Substitutions in a minibinder against an SCP2 domain-containing protein

The target is an SCP2 domain-containing protein from an Acidimicrobiales bacterium.

Target sequence: MSPYPFLSPEWIEAAQAIREEYRDQVPPPTIVVRANVVLRDVPFGDGELYGFVDTSDGAMILEPGALDDPEVTITTDYATAHALFVSQDASKLMESFMLGKILITGDVAKVLALSPKVEPDQASLAQEIGERLEAITAG

Starting binder sequence: RLLPIGFRAIDPDGRESFVIQLNDLDTGDVYIVVVDADTGIARFINSDGRVDRELQITQEKFEALQRRFLSISEEESAEDVYEQMYRLLAS

Modelled complex:
């Protein structure tokens, strides 16, 4: 297994394959969030990535592109996104907050009024998937 | 294990809030503290998604809240930190 830069085309393909392995084990999400994601300071390409997350299929995987009618837009940088979706590094996330690197715009009140609850067996599965994602990620 | 996330939120009317989200990765419970940047009103949203406390806070209390956020250990309980943050602001 060769590691890939986070969110590179190769990484995305490998991450989608992992998601497909777990597709029948992941229950439907308790809420549906339709979010665009803007990432800055990306170490490849033109330095920015645009993607979206739609939790209707139970995946937290960033897909390339943009929704025309998102509920929210999340703007952050590449390193913070890695800490959120791969390493779940609390120290990095707290540092990102100090530096003002996480911004959510849009229908924020709707998102904050819904407090998603993940059952314990779903939490264990999410940890396993996170470990798989970390294994394919360079750095 | 506790994963704390803090962020700025701006709604379509331009209203800014500071949000602390306390995620218990073992149980899936989420506790949220929202501070309205204009009014200073802090809202506490429990793991059932209901606002269970609301209070006006000063800038000094907001800064104390930020310091508590930055001192969180991953081994702490999300519910305990949520309650400690309320006691900090209500003191």

All structures and binding outcomes here are computed predictions, not measurements.

Round 1. The binder substitution D29->E is predicted to be neutral. D29, on the binder's third strand, forms a salt bridge with target K117, whereas the longer glutamate keeps the charge but only grazes that lysine. The salt bridge therefore appears to contribute little. The starting design remains the parent, the best design so far and the basis for the next round.

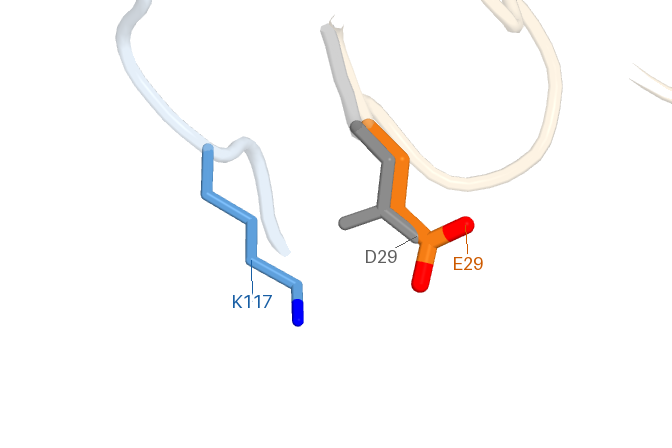
D29->E beside target K117, with the old side chain in gray, the new one in orange and the target's residues in blue. Each close-up shows one of several predicted models, with close polar atoms joined by dashes; some don't hold up in repeat predictions, and the text doesn't count them.

Round 2. With F7->L, the design underperforms the parent in silico and is dropped. Both side chains rest against target I102 and I104 from the binder's first strand. Since the partners are unchanged, the smaller leucine may simply fill this hydrophobic site less completely than the aromatic ring.

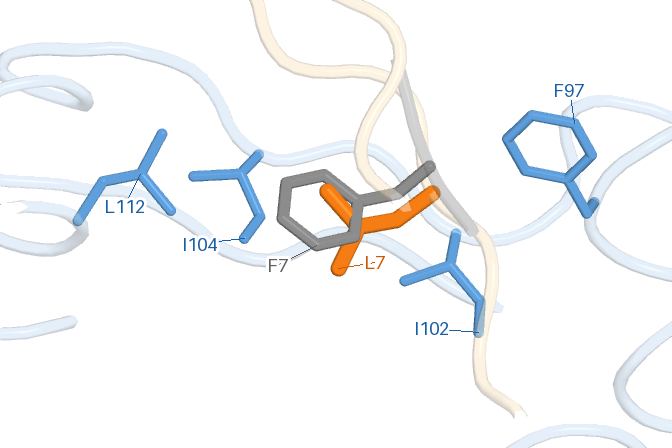
F7->L among target F97, I102, I104 and L112.

Round 3. R8->L is predicted to be deleterious, so arginine stays. Either residue at this first-strand position makes backbone hydrogen bonds with target I102 and I104 and lies against target L103. The contacts do not explain the loss, though arginine's length or charge may matter.

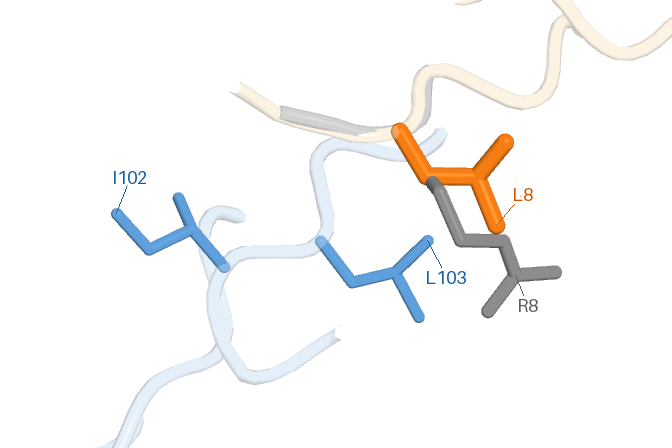
R8->L with target I102 and L103.

Round 4. L70->A is predicted to be harmless. L70, in the binder's first helix, packs against target M94 and M98, while alanine hardly reaches M94. Elsewhere, binder Q66 picks up target M98 and binder I32 loses target L112. The new Q66 contact may offset the shorter side chain, but with no net gain the parent is retained.

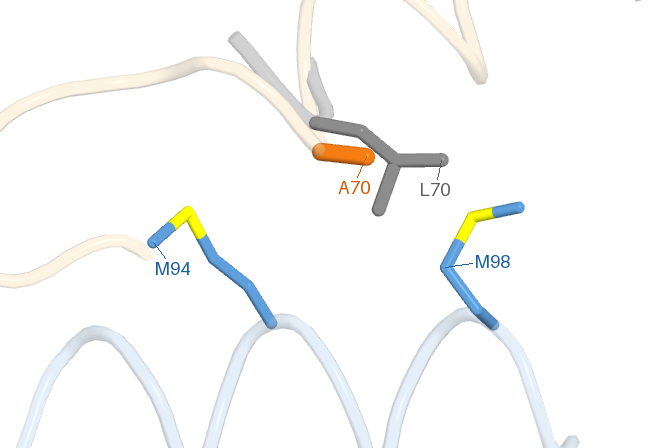
L70->A opposite target M94 and M98.

Round 5. The P4->I variant is expected to be a weaker binder and is set aside. The first-strand proline sits against target A90 and M94, whereas isoleucine only brushes target L93. Binder L3 also loses target A90 and L93, and binder I32 loses target L112. New contacts from binder R8, P12 and F18 to target G100, D107 and F97, respectively, do not make up the difference. Proline's rigid ring may help seat the start of the strand.

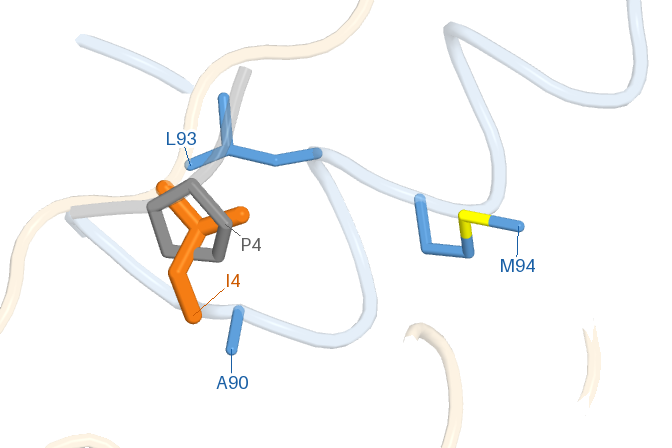
P4->I near target A90, L93 and M94.

Round 6. G6->Y performs about as well as the parent in silico and is not adopted. The first-strand glycine has only marginal contact with target F97 and I102. Tyrosine instead meets target L99 in a shifted pose, as do binder Q66 and L70. Meanwhile, binder L3 leaves target A90, and binder F69 and L70 leave target M94. The gains and losses appear to cancel.

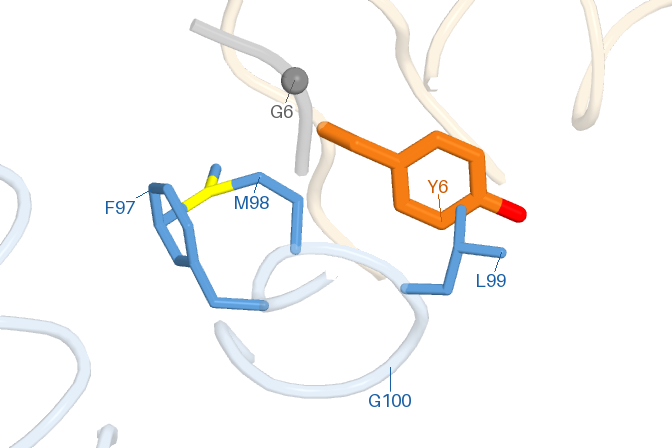
G6->Y with target F97, M98, L99 and G100.

Round 7. Together, L3->E, V34->T and E74->S are predicted to be highly deleterious and are discarded. In the parent, first-strand L3 lies against target Q88, A90 and L93, third-strand V34 grazes target L112, and loop residue E74 meets target A90. The variant cannot be placed reliably on the target. A charge in the largely nonpolar site of binder L3 is a plausible cause, but no substitution is tested alone.

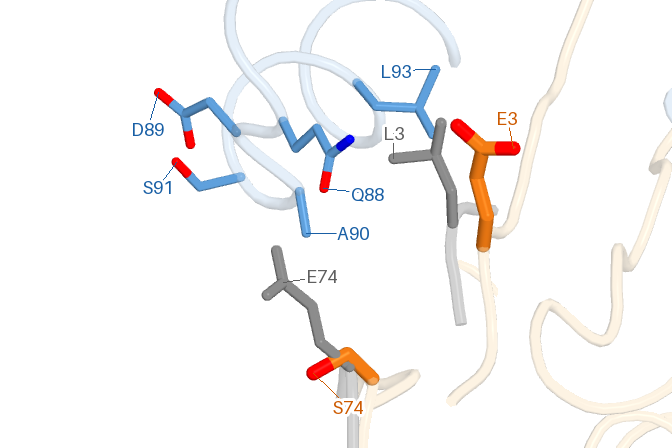
L3->E and E74->S with target Q88, D89, A90, S91 and L93.

Round 8. R1->Y underperforms in silico by a wide margin, and the parent stands. At the binder's N-terminus, R1 hydrogen-bonds with target Q88, including its backbone. With tyrosine, no dependable bound arrangement emerges. This suggests that a stiff aromatic side chain cannot replace the flexible reach and hydrogen-bond donors of arginine here.

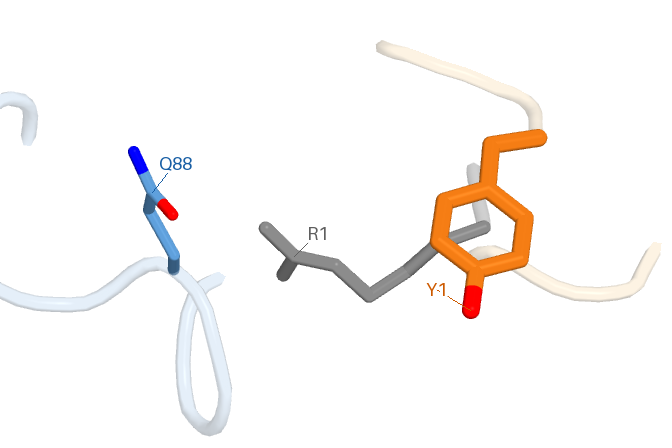
R1->Y next to target Q88.

Round 9. D29->L is predicted to be neutral and is not carried forward. Leucine gives up the salt bridge to target K117 and makes no lasting contact in its place. As in round 1, the charge pair seems dispensable, perhaps because water competes well for such charged groups.

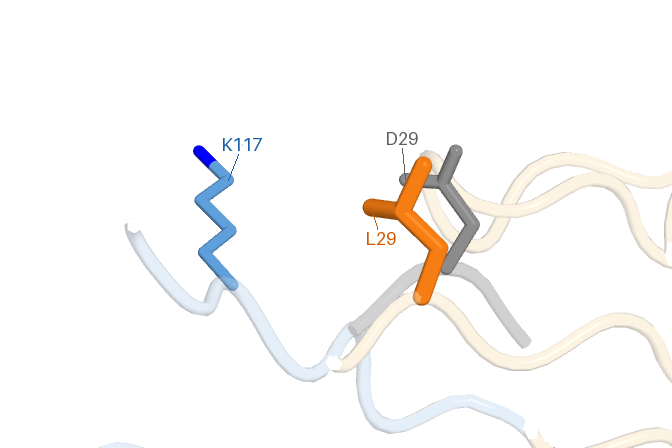
D29->L beside target K117.

Round 10. L25->V is expected to give neither a stronger nor a weaker binder, leaving the parent in place. This binder loop residue skims target Q88 and A123 as leucine, and only Q88 as valine. There is apparently little packing to lose by shortening it.

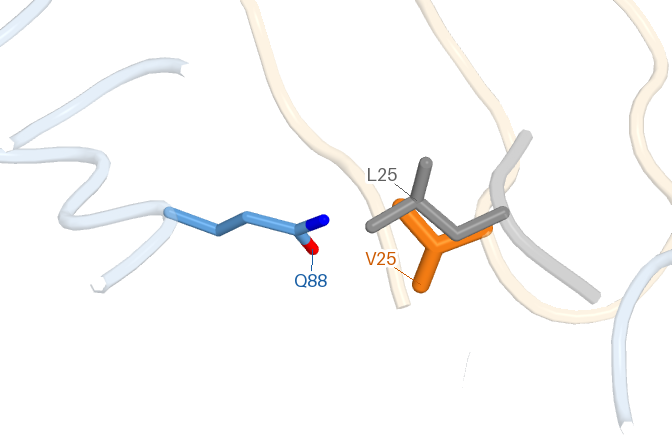
L25->V near target Q88.

Round 11. The combination of L3->Q, F7->D and D11->N is predicted to be very harmful and is rejected. All three lie on the binder's first strand, where L3 contacts target Q88, A90 and L93, F7 contacts target I102 and I104, and D11 just reaches target G106. The variant has no trustworthy pose. Replacing hydrophobic side chains with polar or charged ones probably makes the strand costly to bury, although the individual effects cannot be separated.

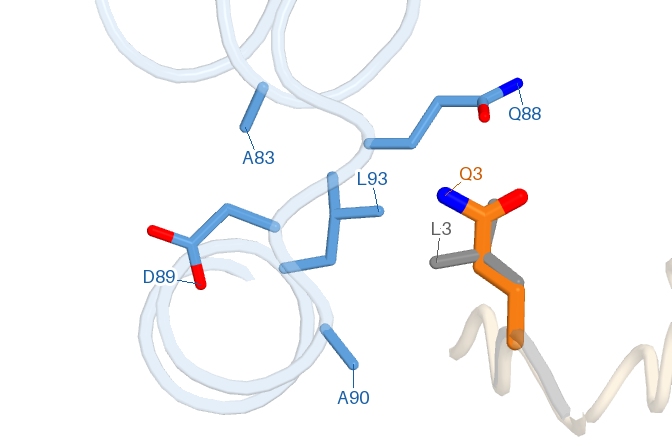
L3->Q, with the variant laid onto the parent's pose, among target A83, Q88, D89, A90 and L93.

Round 12. A variant carrying D26->N, Q66->V and L70->M outperforms the parent in silico. In the binder's first helix, Q66 scarcely reaches target F97, whereas valine packs against both F97 and M98. Methionine keeps the leucine's contacts with target M94 and M98, and binder loop position 26 stays at the fringe of target A123. A better nonpolar match to this target helix is a reasonable explanation, though no single substitution can be credited. All three pass into the new parent.

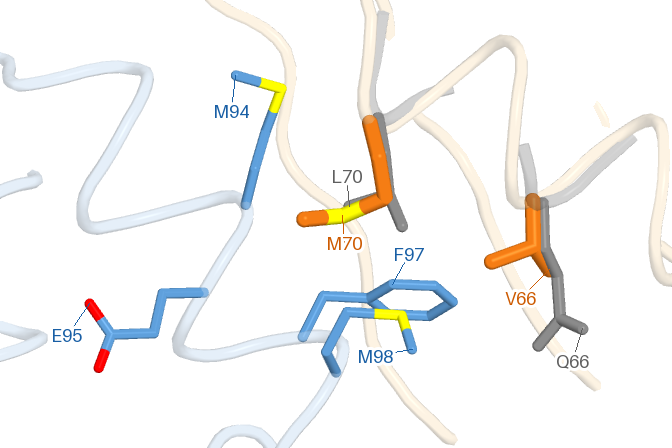
L70->M and Q66->V opposite target M94, E95, F97 and M98.

Round 13. With A37->Y, N46->D and the reversion M70->L, the design is expected to be a much weaker binder and is dropped. Binder loop positions 37 and 46 have no persistent target contact before or after. Leucine at 70 keeps target M98 but loses M94, and binder V66 loses target M98. Methionine may be the better neighbor for V66, but the loop substitutions could also act through the binder's own fold.

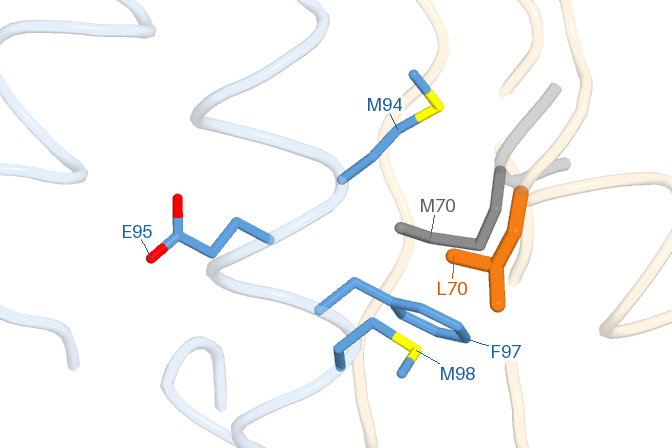
M70->L with target M94, E95, F97 and M98.

Round 14. G6->L is predicted to be strongly deleterious, so glycine is kept. G6 makes only glancing contact with target F97 and I102, and the leucine variant yields no reliable complex. Crowding is possible, but size alone cannot be the explanation, because the earlier parent tolerates tyrosine with a shift in pose. That adjustment may be unavailable to a branched leucine or to this parent.

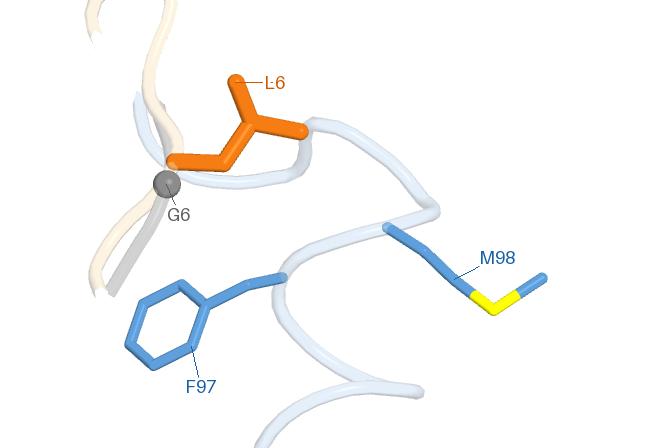
G6->L near target F97 and M98.

Round 15. I5->D, I10->L and N26->S jointly underperform the parent by a large margin in silico, and none is retained. On the parent's first strand, I5 contacts target L84, while I10 lies against target L103 and makes backbone hydrogen bonds with target I104 and G106. Binder N26 only skims target A123. The variant's placement is too uncertain to assign contacts. Aspartate beside a nonpolar leucine, or the loss of strand-favoring isoleucines, could be responsible.

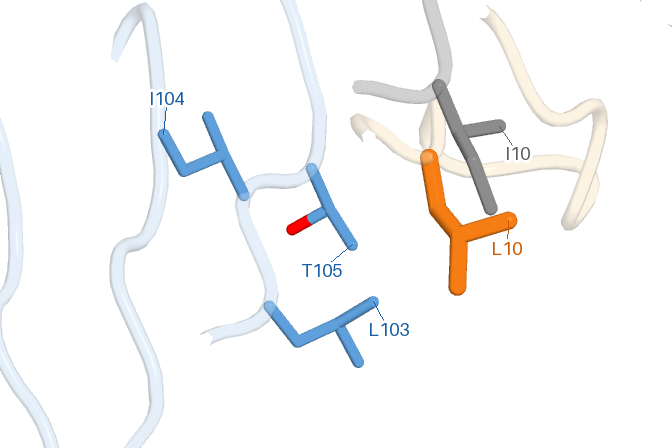
I10->L alongside target L103, I104 and T105.

Round 16. Combining F7->T, A9->L and L25->Y is predicted to be severely harmful, and the parent is unchanged. Binder F7 ordinarily rests on target I102 and I104, binder A9 meets target V108, and binder L25 grazes target Q88. No convincing pose is found for the variant. Threonine may underfill the F7 site, in line with round 2, while the larger residues at 9 and 25 may crowd theirs.

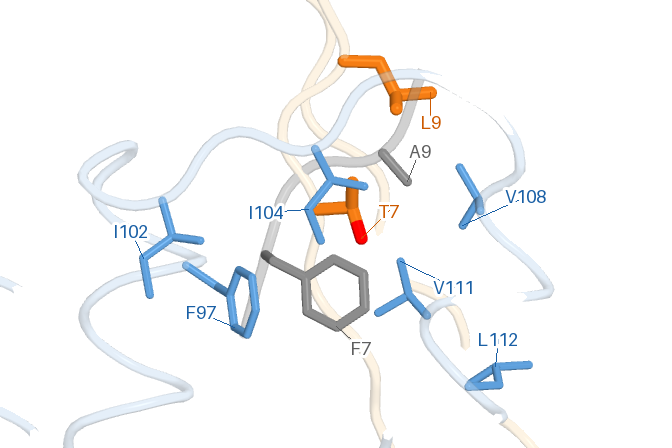
F7->T and A9->L among target F97, I102, I104, V108, V111 and L112.

Round 17. F18->I is predicted to be beneficial and becomes part of the parent. On the binder's second strand, phenylalanine makes no sustained target contact, whereas isoleucine packs against target F97, which binder V66 and F69 also contact. The gain belongs to this substitution alone. The compact, beta-branched side chain probably suits the strand and extends the hydrophobic cluster around the target's ring.

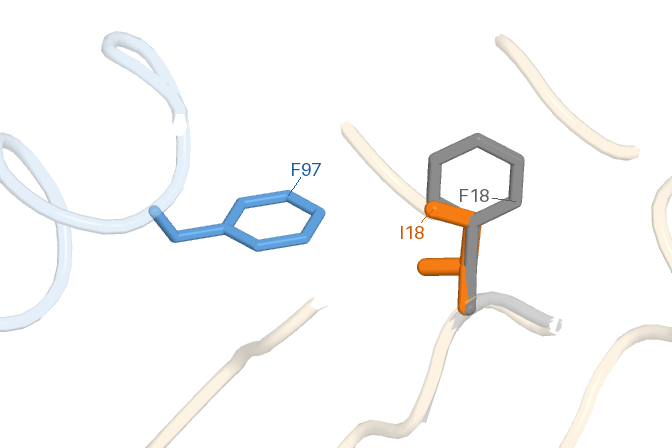
F18->I beside target F97.

Round 18. I5->V, N26->D and T27->N are together expected to give a far weaker binder and are not adopted. In the parent, I5 lies against target L84, loop residue N26 brushes target A123, and neighboring T27 brushes target V118 and A123. The variant cannot be positioned with any certainty. Valine may fall short of target L84, but the contacts do not explain so large a loss from such modest changes.

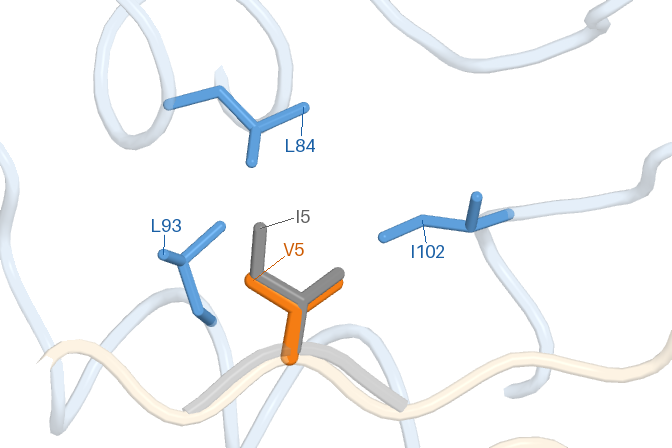
I5->V, with the variant laid onto the parent's pose, near target L84, L93 and I102.

The best design overall is that of round 17, which carries F18->I, D26->N, Q66->V and L70->M. It greatly outperforms the starting design in silico, and its interface is predicted with confidence.

Final binder sequence: RLLPIGFRAIDPDGRESIVIQLNDLNTGDVYIVVVDADTGIARFINSDGRVDRELQITQEKFEALVRRFMSISEEESAEDVYEQMYRLLAS

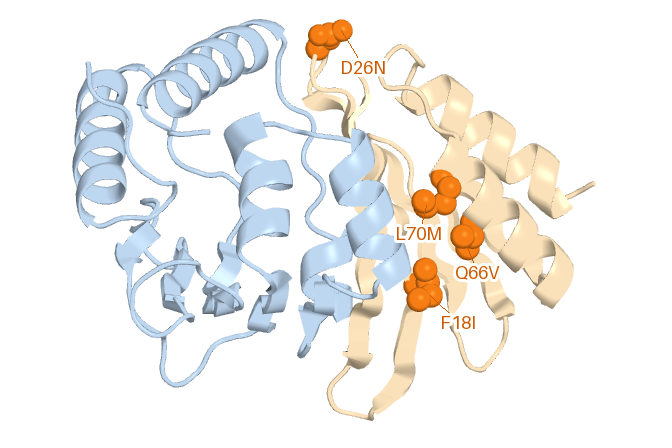
The whole final complex, with the target in pale blue, the binder in pale orange and the side chains that differ from the start as orange spheres.

The predictions favor a binder whose first strand pairs with the target, through backbone hydrogen bonds from binder R8 and I10 to target I102, I104 and G106. Single substitutions along this binder segment support arginine at 1 for target Q88, proline at 4 for target A90 and M94, an aromatic ring at 7 for target I102 and I104, and arginine over leucine at 8. Glycine is the safest choice at 6. Nonpolar L3, I5, A9 and I10 complete the strand's packing, although they are changed only in combinations.

The predictions also favor hydrophobic cover for target M94, F97 and M98, supplied by branched I18 and V66, aromatic F69 and flexible M70 on the binder. Of these, only I18 has an isolated predicted benefit. Binder V19 and V34 add small nonpolar contacts with target L112, whereas binder position 29 needs no salt bridge and position 25 accepts valine. The changes to avoid, by these predictions, are tyrosine at binder position 1, isoleucine at 4, leucine at 6, 7 or 8, and combinations that add charge to the first strand's hydrophobic positions or alter their size.